The starting design was a 70-residue minibinder that lay against the ribosomal silencing factor RsfS from Oscillospiraceae, using mainly its first and third helices.

Target sequence: MACENKTVNIIFQVLDSKKAKDIEVLDVRGLTTLADYFIIATGGSDRQVQALCDHVEEELEKQDVFPVNKEGYRSGEWVLLGYDDAIVHIFQQEPRDFYDLARIWKDAVSVDMSDIAVQ

Starting binder sequence: HLLNGKEYSPKQKKDIKKFLFEIKKNMEKLGDVPPGKISAKEFEKVVDKGLKVNSKEAFKLFIEYIKKNQ

Predicted structure:
């Protein structure tokens, strides 16, 4: 409903229901060919970042959707979880502020997910 | 750490470099670095160094390099 891409909706719902902070969904089609969407969220600790990543993977596995790339899981400072259509970035706050991906991609369309948000 | 333990293919590296080049252009538009301050040769050097590890490291090194040169 909120996004045309079913995978993006599932990722958002998992992150939101598991209390990730400041979840942003960016439509990057036409700005890069690397993915259709970037999803950016904040976890409060290395353990929560890892847990959010695990929950996303677990839920998408039920749909037979598997990541093509996973980087940074062990440290839990910033996990990059890549799917065919979407790249998920789960940060702790400090690295999120430093790399500031949303600002770099300010021309991207921010997708309104409020219709399916529970926070 | 790569998901299946394989290095990036030449196509994957090309796509990652194109992505990082778009980031460079966006940061130039935002005023983070003057256009032309970072040469194509220096861009390739920093990105290739990071790509020996993974795409996240290439991005990290490139952002850190830009911030040092603002």
């Amino acid at each position: 409903m909120a996004c045309e891409n079913k995978t993006v909706n599932i990722i958002f719902q998992v992150l939101d229901s598991k209390k990730a902070k400041d979840i942003e969904v960016l439509d990057v089609r036409g700005l890069t060919t690397l993915a259709d969407y970037f999803i950016i969220a904040t976890g409060g600790s290395d353990r929560q970042v890892q847990a959010l990543c695990d929950h996303v993977e677990e839920e998408l596995e039920k749909q037979d959707v598997f990541p093509v790339n996973k980087e940074g899981y062990r440290s839990g400072e910033w996990v990059l979880l890549g799917y065919d259509d979407a790249i998920v970035h789960i940060f702790q706050q400090e690295p999120r502020d430093f790399y500031d991906l949303a600002r770099i991609w300010k021309d991207a369309v921010s997708v309104d997910m409020s219709d399916i948000a529970v926070q | 750490h790569l998901l299946n333990g394989k290095e990036y293919s030449p196509k994957q590296k090309k796509d990652i470099k194109k992505f990082l080049f778009e980031i460079k252009k966006n940061m130039e538009k935002l005023g983070d670095v003057p256009p032309g301050k970072i040469s194509a040769k220096e861009f390739e050097k920093v990105v290739d160094k990071g790509l020996k590890v993974n795409s996240k490291e290439a991005f990290k090194l490139f952002i850190e390099y830009i911030k040092k040169n603002q």

On binder helix 1, F19 sat among target T32, L34, F38 and W105, while I23, N26 and M27 gathered around target I104. Binder K29 and D32 formed salt bridges with target D107 and R103, respectively. Helix 3 ran from target E71, across W78 and L80, to F98 and Y99. Every structure and outcome described here was computed, and none was confirmed by experiment. Each trial was compared with the parent, meaning the best design up to that point.

The first trial changed F to Y at position 19 in helix 1, and the variant ranked far better, becoming the parent. Tyrosine kept the ring's contacts with target L34, F38 and W105, although the contact with T32 disappeared, as did the salt bridge from binder K29 to target D107. A ring with a polar tip may suit this site, but the contacts alone did not explain the gain.

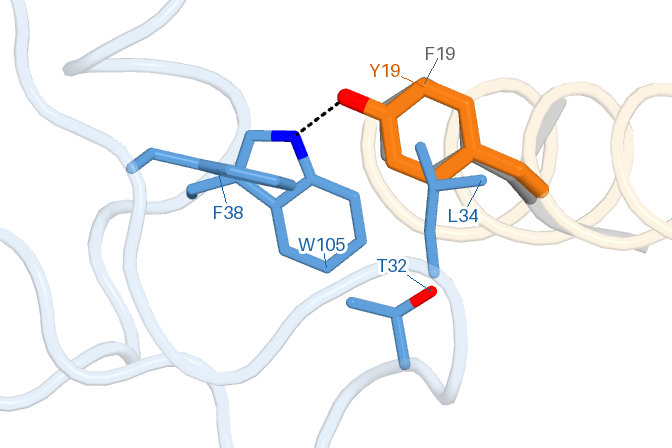
F to Y at position 19, with the old side chain in gray, the new one in orange, and target T32, L34, F38 and W105 in blue. Dashes in these pictures mark polar contacts in a single prediction; only those that persist from model to model count as bonds in the text.

Substituting I to L at position 23, one turn along the helix, ranked worse. Isoleucine had touched both target I104 and W105, whereas leucine reached only I104. The two are equal in size, so the placement of the branch probably mattered for meeting the tryptophan.

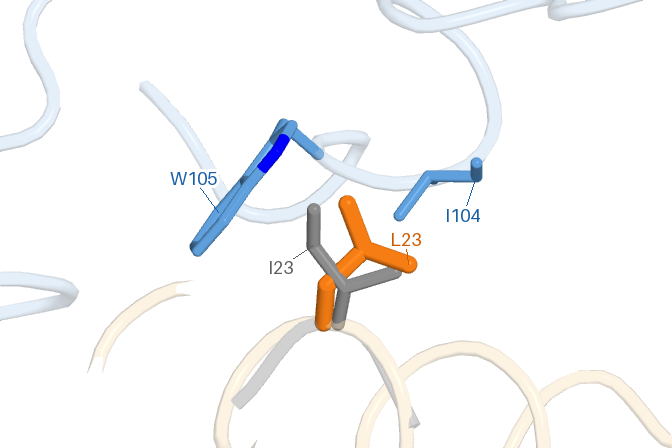
I to L at position 23, beside target I104 and W105.

With K to W at position 67, near the end of helix 3, the design ranked far worse. Lysine had rested against target F98, and the variant could not be placed reliably on the target. A rigid indole may have been too bulky where a flexible chain had fitted.

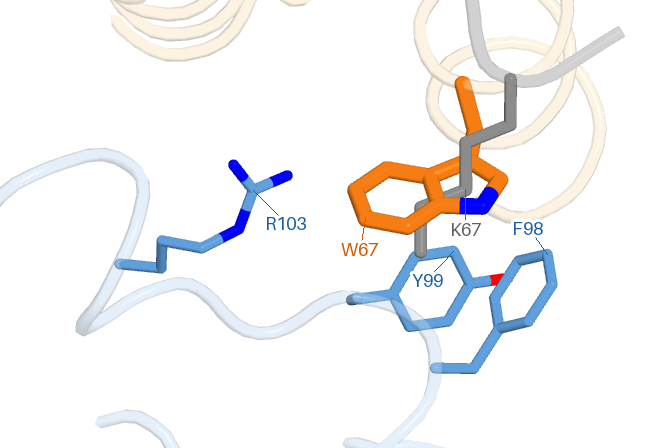
K to W at position 67, with target F98, Y99 and R103.

The next trial combined Y to R at position 19 with K to H at position 67, and ranked far worse. No dependable pose emerged to replace the tyrosine's packing on target L34, F38 and W105 or the lysine's on F98. A charge in that hydrophobic cluster would plausibly be costly, but the two effects could not be separated.

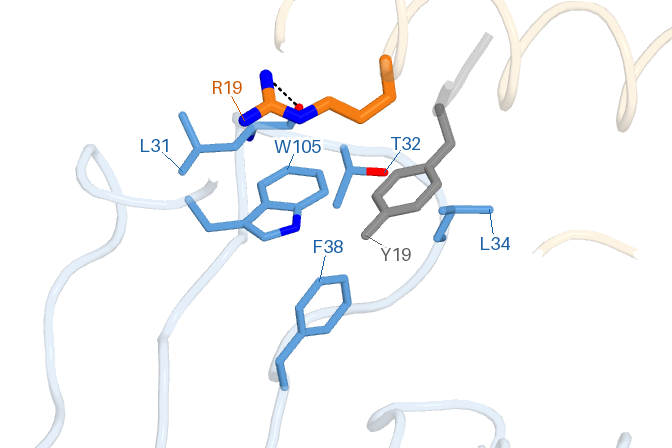
Y to R at position 19, among target L31, T32, L34, F38 and W105.

Changing S to N at position 55, at the start of helix 3, ranked far worse. Serine had hydrogen-bonded to target E71 through both its backbone and its hydroxyl. The variant's placement was uncertain, so it is only an inference that the longer amide disrupted this close arrangement.

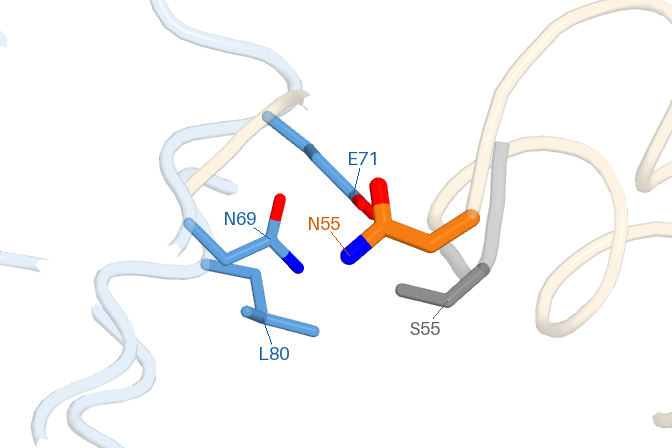
S to N at position 55, laid onto the parent's pose, with target N69, E71 and L80.

N to I at position 4 and E to V at position 22 together ranked far worse. In the parent, N4 in the opening loop hydrogen-bonded to the backbone of target K70, and E22 in helix 1 to target T32. Neither new side chain could make such a bond, and the variant had no trustworthy pose. Either substitution, or both, could have been responsible.

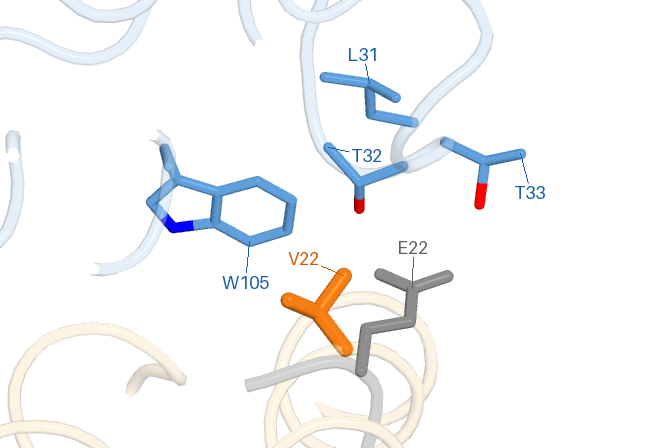
E to V at position 22, laid onto the parent's pose, with target L31, T32, T33 and W105.

A trial of D to E at position 32, in the loop after helix 1, ranked far worse. Glutamate kept the salt bridge with target R103, and binder K29 even regained its pairing with target D107. The contacts therefore left the cost of one extra methylene unexplained.

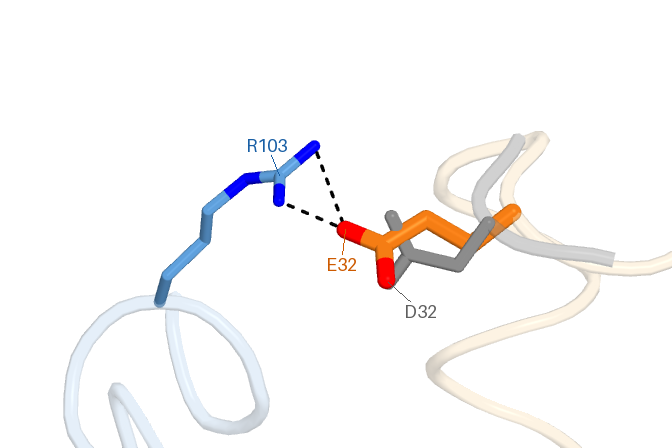
D to E at position 32, with target R103.

Pairing E to M at position 22 with K to L at position 56 ranked better, and both were carried forward. Methionine exchanged the hydrogen bond to target T32 for packing on W105. In helix 3, leucine kept lysine's backbone hydrogen bond to target E71 and its contacts with E71, W78 and L80. An uncharged side chain may have suited that largely hydrophobic strand surface, though this trial alone could not assign the credit.

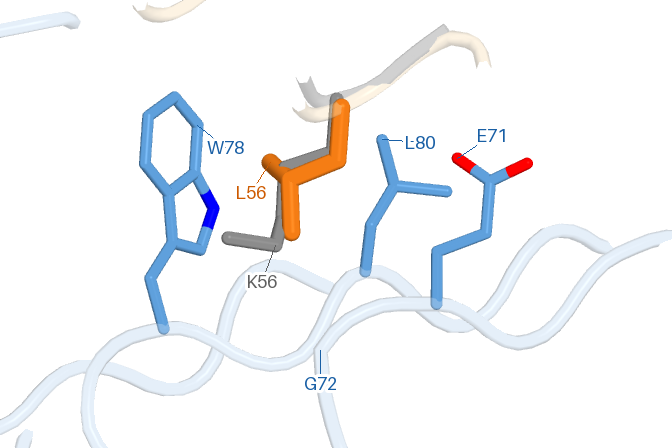
K to L at position 56, against target E71, G72, W78 and L80.

When N to A at position 26 accompanied E to N at position 64, the design ranked far worse. In helix 1, alanine lost the hydrogen bond to the backbone of target I104 and scarcely reached that residue. In helix 3, asparagine still touched target F98 but lost both packing and a hydrogen bond with Y99. Elsewhere, binder M22 left target W105, and binder F59 shifted from target L80 to L101. The damage could not be traced to one substitution.

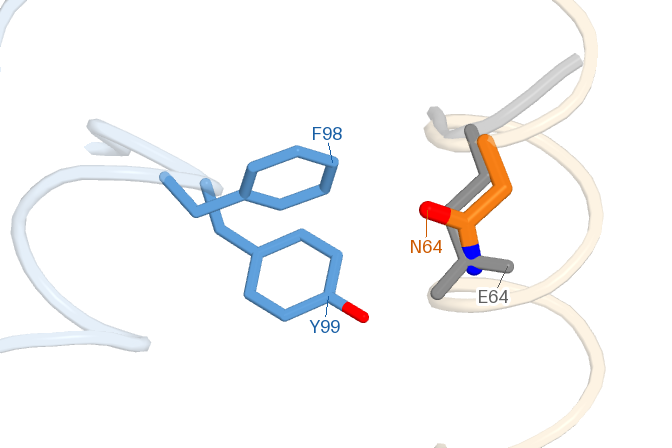
E to N at position 64, with target F98 and Y99.

The reversal of Y to F at position 19 ranked far worse. Both rings touched target T32, L34, F38 and W105, but in this parent the tyrosine also hydrogen-bonded to W105. The hydroxyl was thus favored in two backgrounds. That particular bond was probably not the whole reason, since it had been absent in the first trial.

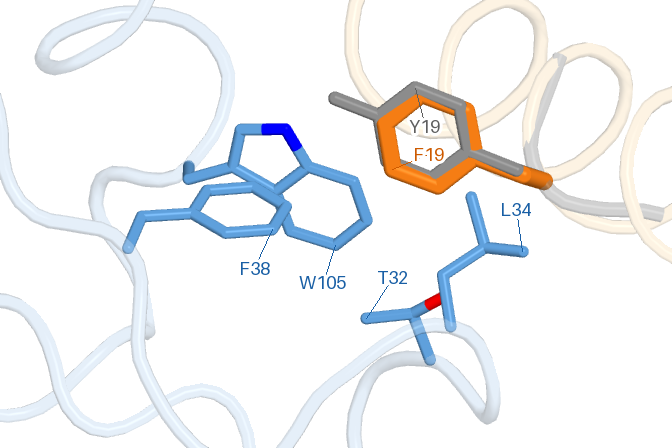
Y to F at position 19, among target T32, L34, F38 and W105.

Another reversal, M to E at position 22, ranked better and gave the new parent. Glutamate gave up methionine's contact with target W105 and recovered the packing and hydrogen bond with T32, suggesting that a polar partner suited this target loop. The result also pointed to leucine 56 as the source of the earlier paired gain: a helpful substitution had carried an unhelpful one along.

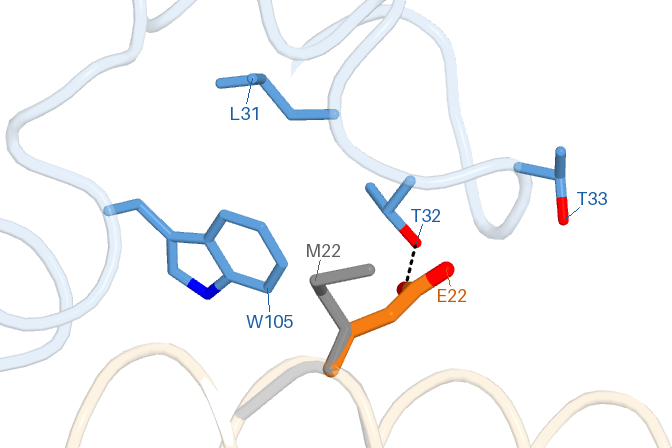
M to E at position 22, with target L31, T32, T33 and W105.

Three substitutions then came together: D to K at position 15, F to T at position 59 and F to A at position 62. The variant ranked better, and all three were kept. In helix 1, lysine reached target L34, where aspartate had made no lasting contact. In helix 3, threonine touched target W78 whereas phenylalanine had touched L80, and position 62 had no consistent target partner before or after. Binder Y19 lost its hydrogen bond to target W105. The new packing may have helped, but no substitution was tested alone.

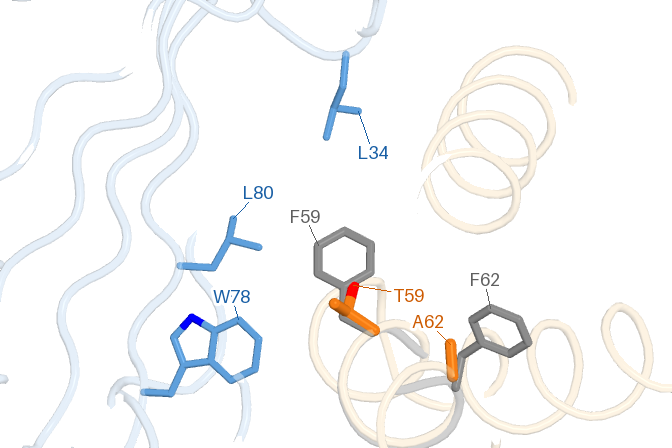
F to T at position 59 and F to A at position 62, with target L34, W78 and L80.

Introducing I to P at position 23 ranked far worse. Isoleucine had lain against target I104 and W105, while the proline variant had no reliable placement. Proline lacks the backbone amide hydrogen needed within a helix, so it probably distorted helix 1 as well as removing that packing.

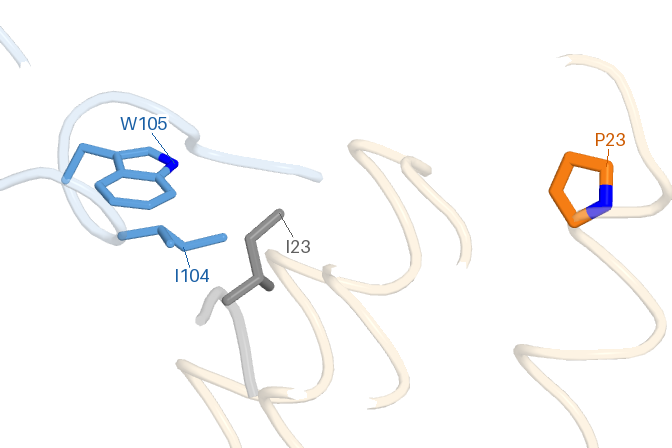
I to P at position 23, laid onto the parent's pose, with target I104 and W105.

E to V at position 64 left the ranking about the same, and the parent was retained. Valine kept contact with target F98 but lost glutamate's packing and hydrogen bond with Y99. That bond therefore seemed dispensable here. The earlier paired loss may instead have reflected alanine 26, or a drawback specific to asparagine 64.

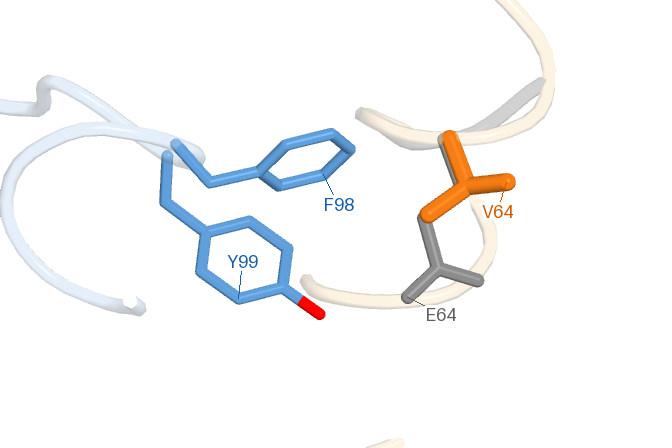
E to V at position 64, beside target F98 and Y99.

The substitution L to I at position 56 ranked about level with the parent and was not kept. Isoleucine preserved the backbone hydrogen bond to target E71 and the packing on E71, W78 and L80. Unlike position 23, this site accepted either branching pattern.

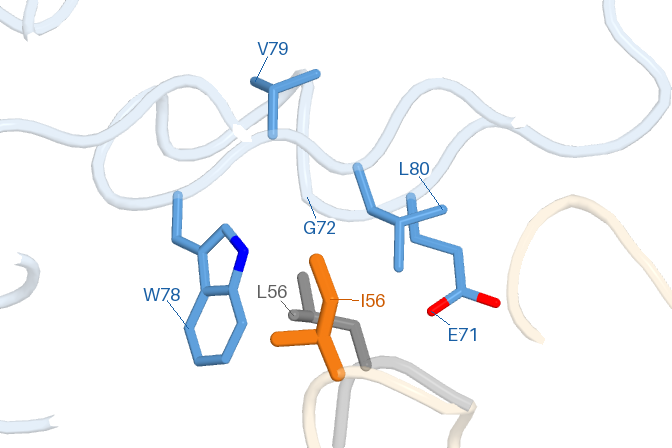
L to I at position 56, with target E71, G72, W78, V79 and L80.

After P to K at position 35, the ranking was essentially unchanged, so proline stayed. Neither residue in this binder loop made a steady contact with the target, which may explain the indifference.

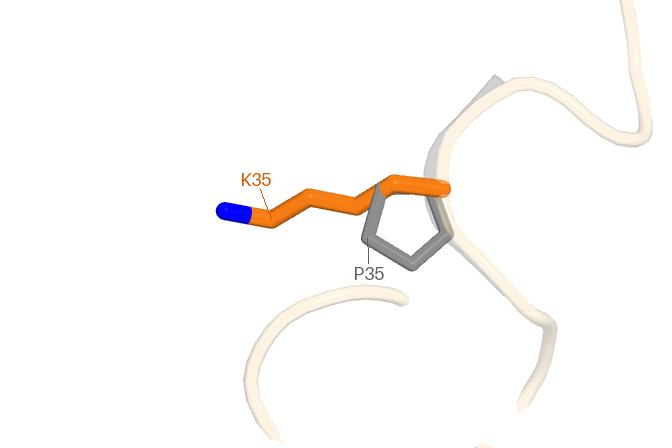
P to K at position 35, with no target residue near enough to be drawn.

Combining V to I at position 47 with S to P at position 55 ranked about the same, and neither was adopted. Position 47, in helix 2, had no stable target contact with either residue. Proline replaced serine's hydrogen bonds to target E71 with packing, and binder L56 lost its backbone bond to E71, but binder N54 gained a hydrogen bond to it. That new bond may have compensated, and proline is generally easier to accommodate at the start of a helix than in its middle.

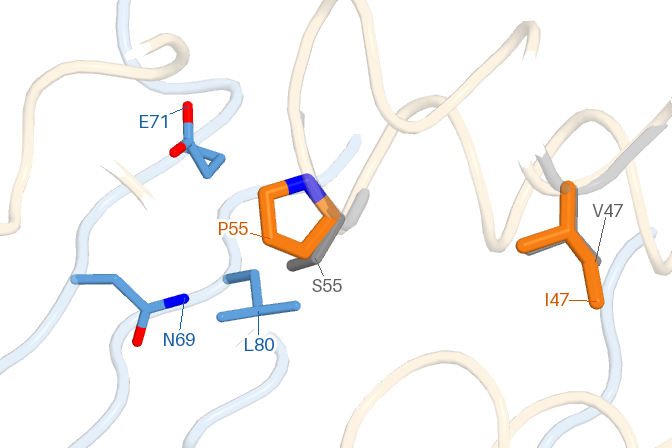
S to P at position 55 and V to I at position 47, with target N69, E71 and L80.

The best design overall was the one produced by the triple substitution. It differed from the start by K15, Y19, L56, T59 and A62, ranked far better, and had a confidently predicted interface.

Final binder sequence: HLLNGKEYSPKQKKKIKKYLFEIKKNMEKLGDVPPGKISAKEFEKVVDKGLKVNSLEATKLAIEYIKKNQ

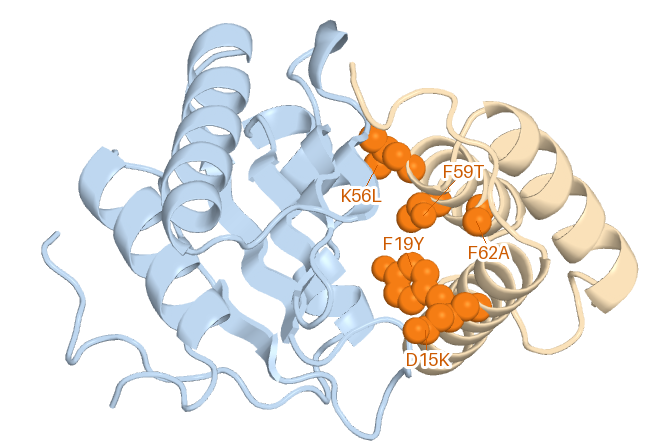
The whole final complex, with the target in pale blue, the binder in pale orange and the side chains that differ from the start as orange spheres.

The predictions favored a binder that covered two hydrophobic regions of RsfS and placed polar partners around them. On helix 1, they preferred tyrosine at position 19 against target L34, F38 and W105, isoleucine at 23 against I104 and W105, and glutamate at 22 beside T32. In the following loop, aspartate at 32 was preferred to glutamate opposite target R103. Binder N26 bonded to the backbone of target I104, though its contribution was never isolated, and K15, T59 and A62 were supported only as a group.

On helix 3, the predictions favored leucine or isoleucine at position 56 over target W78 and L80, and lysine at 67 beside F98. Position 64 accepted glutamate or valine, and position 55, facing target E71, accepted serine or, in a paired substitution, proline. The single substitutions they disfavored were phenylalanine at 19, methionine at 22, leucine or proline at 23, glutamate at 32, asparagine at 55 and tryptophan at 67.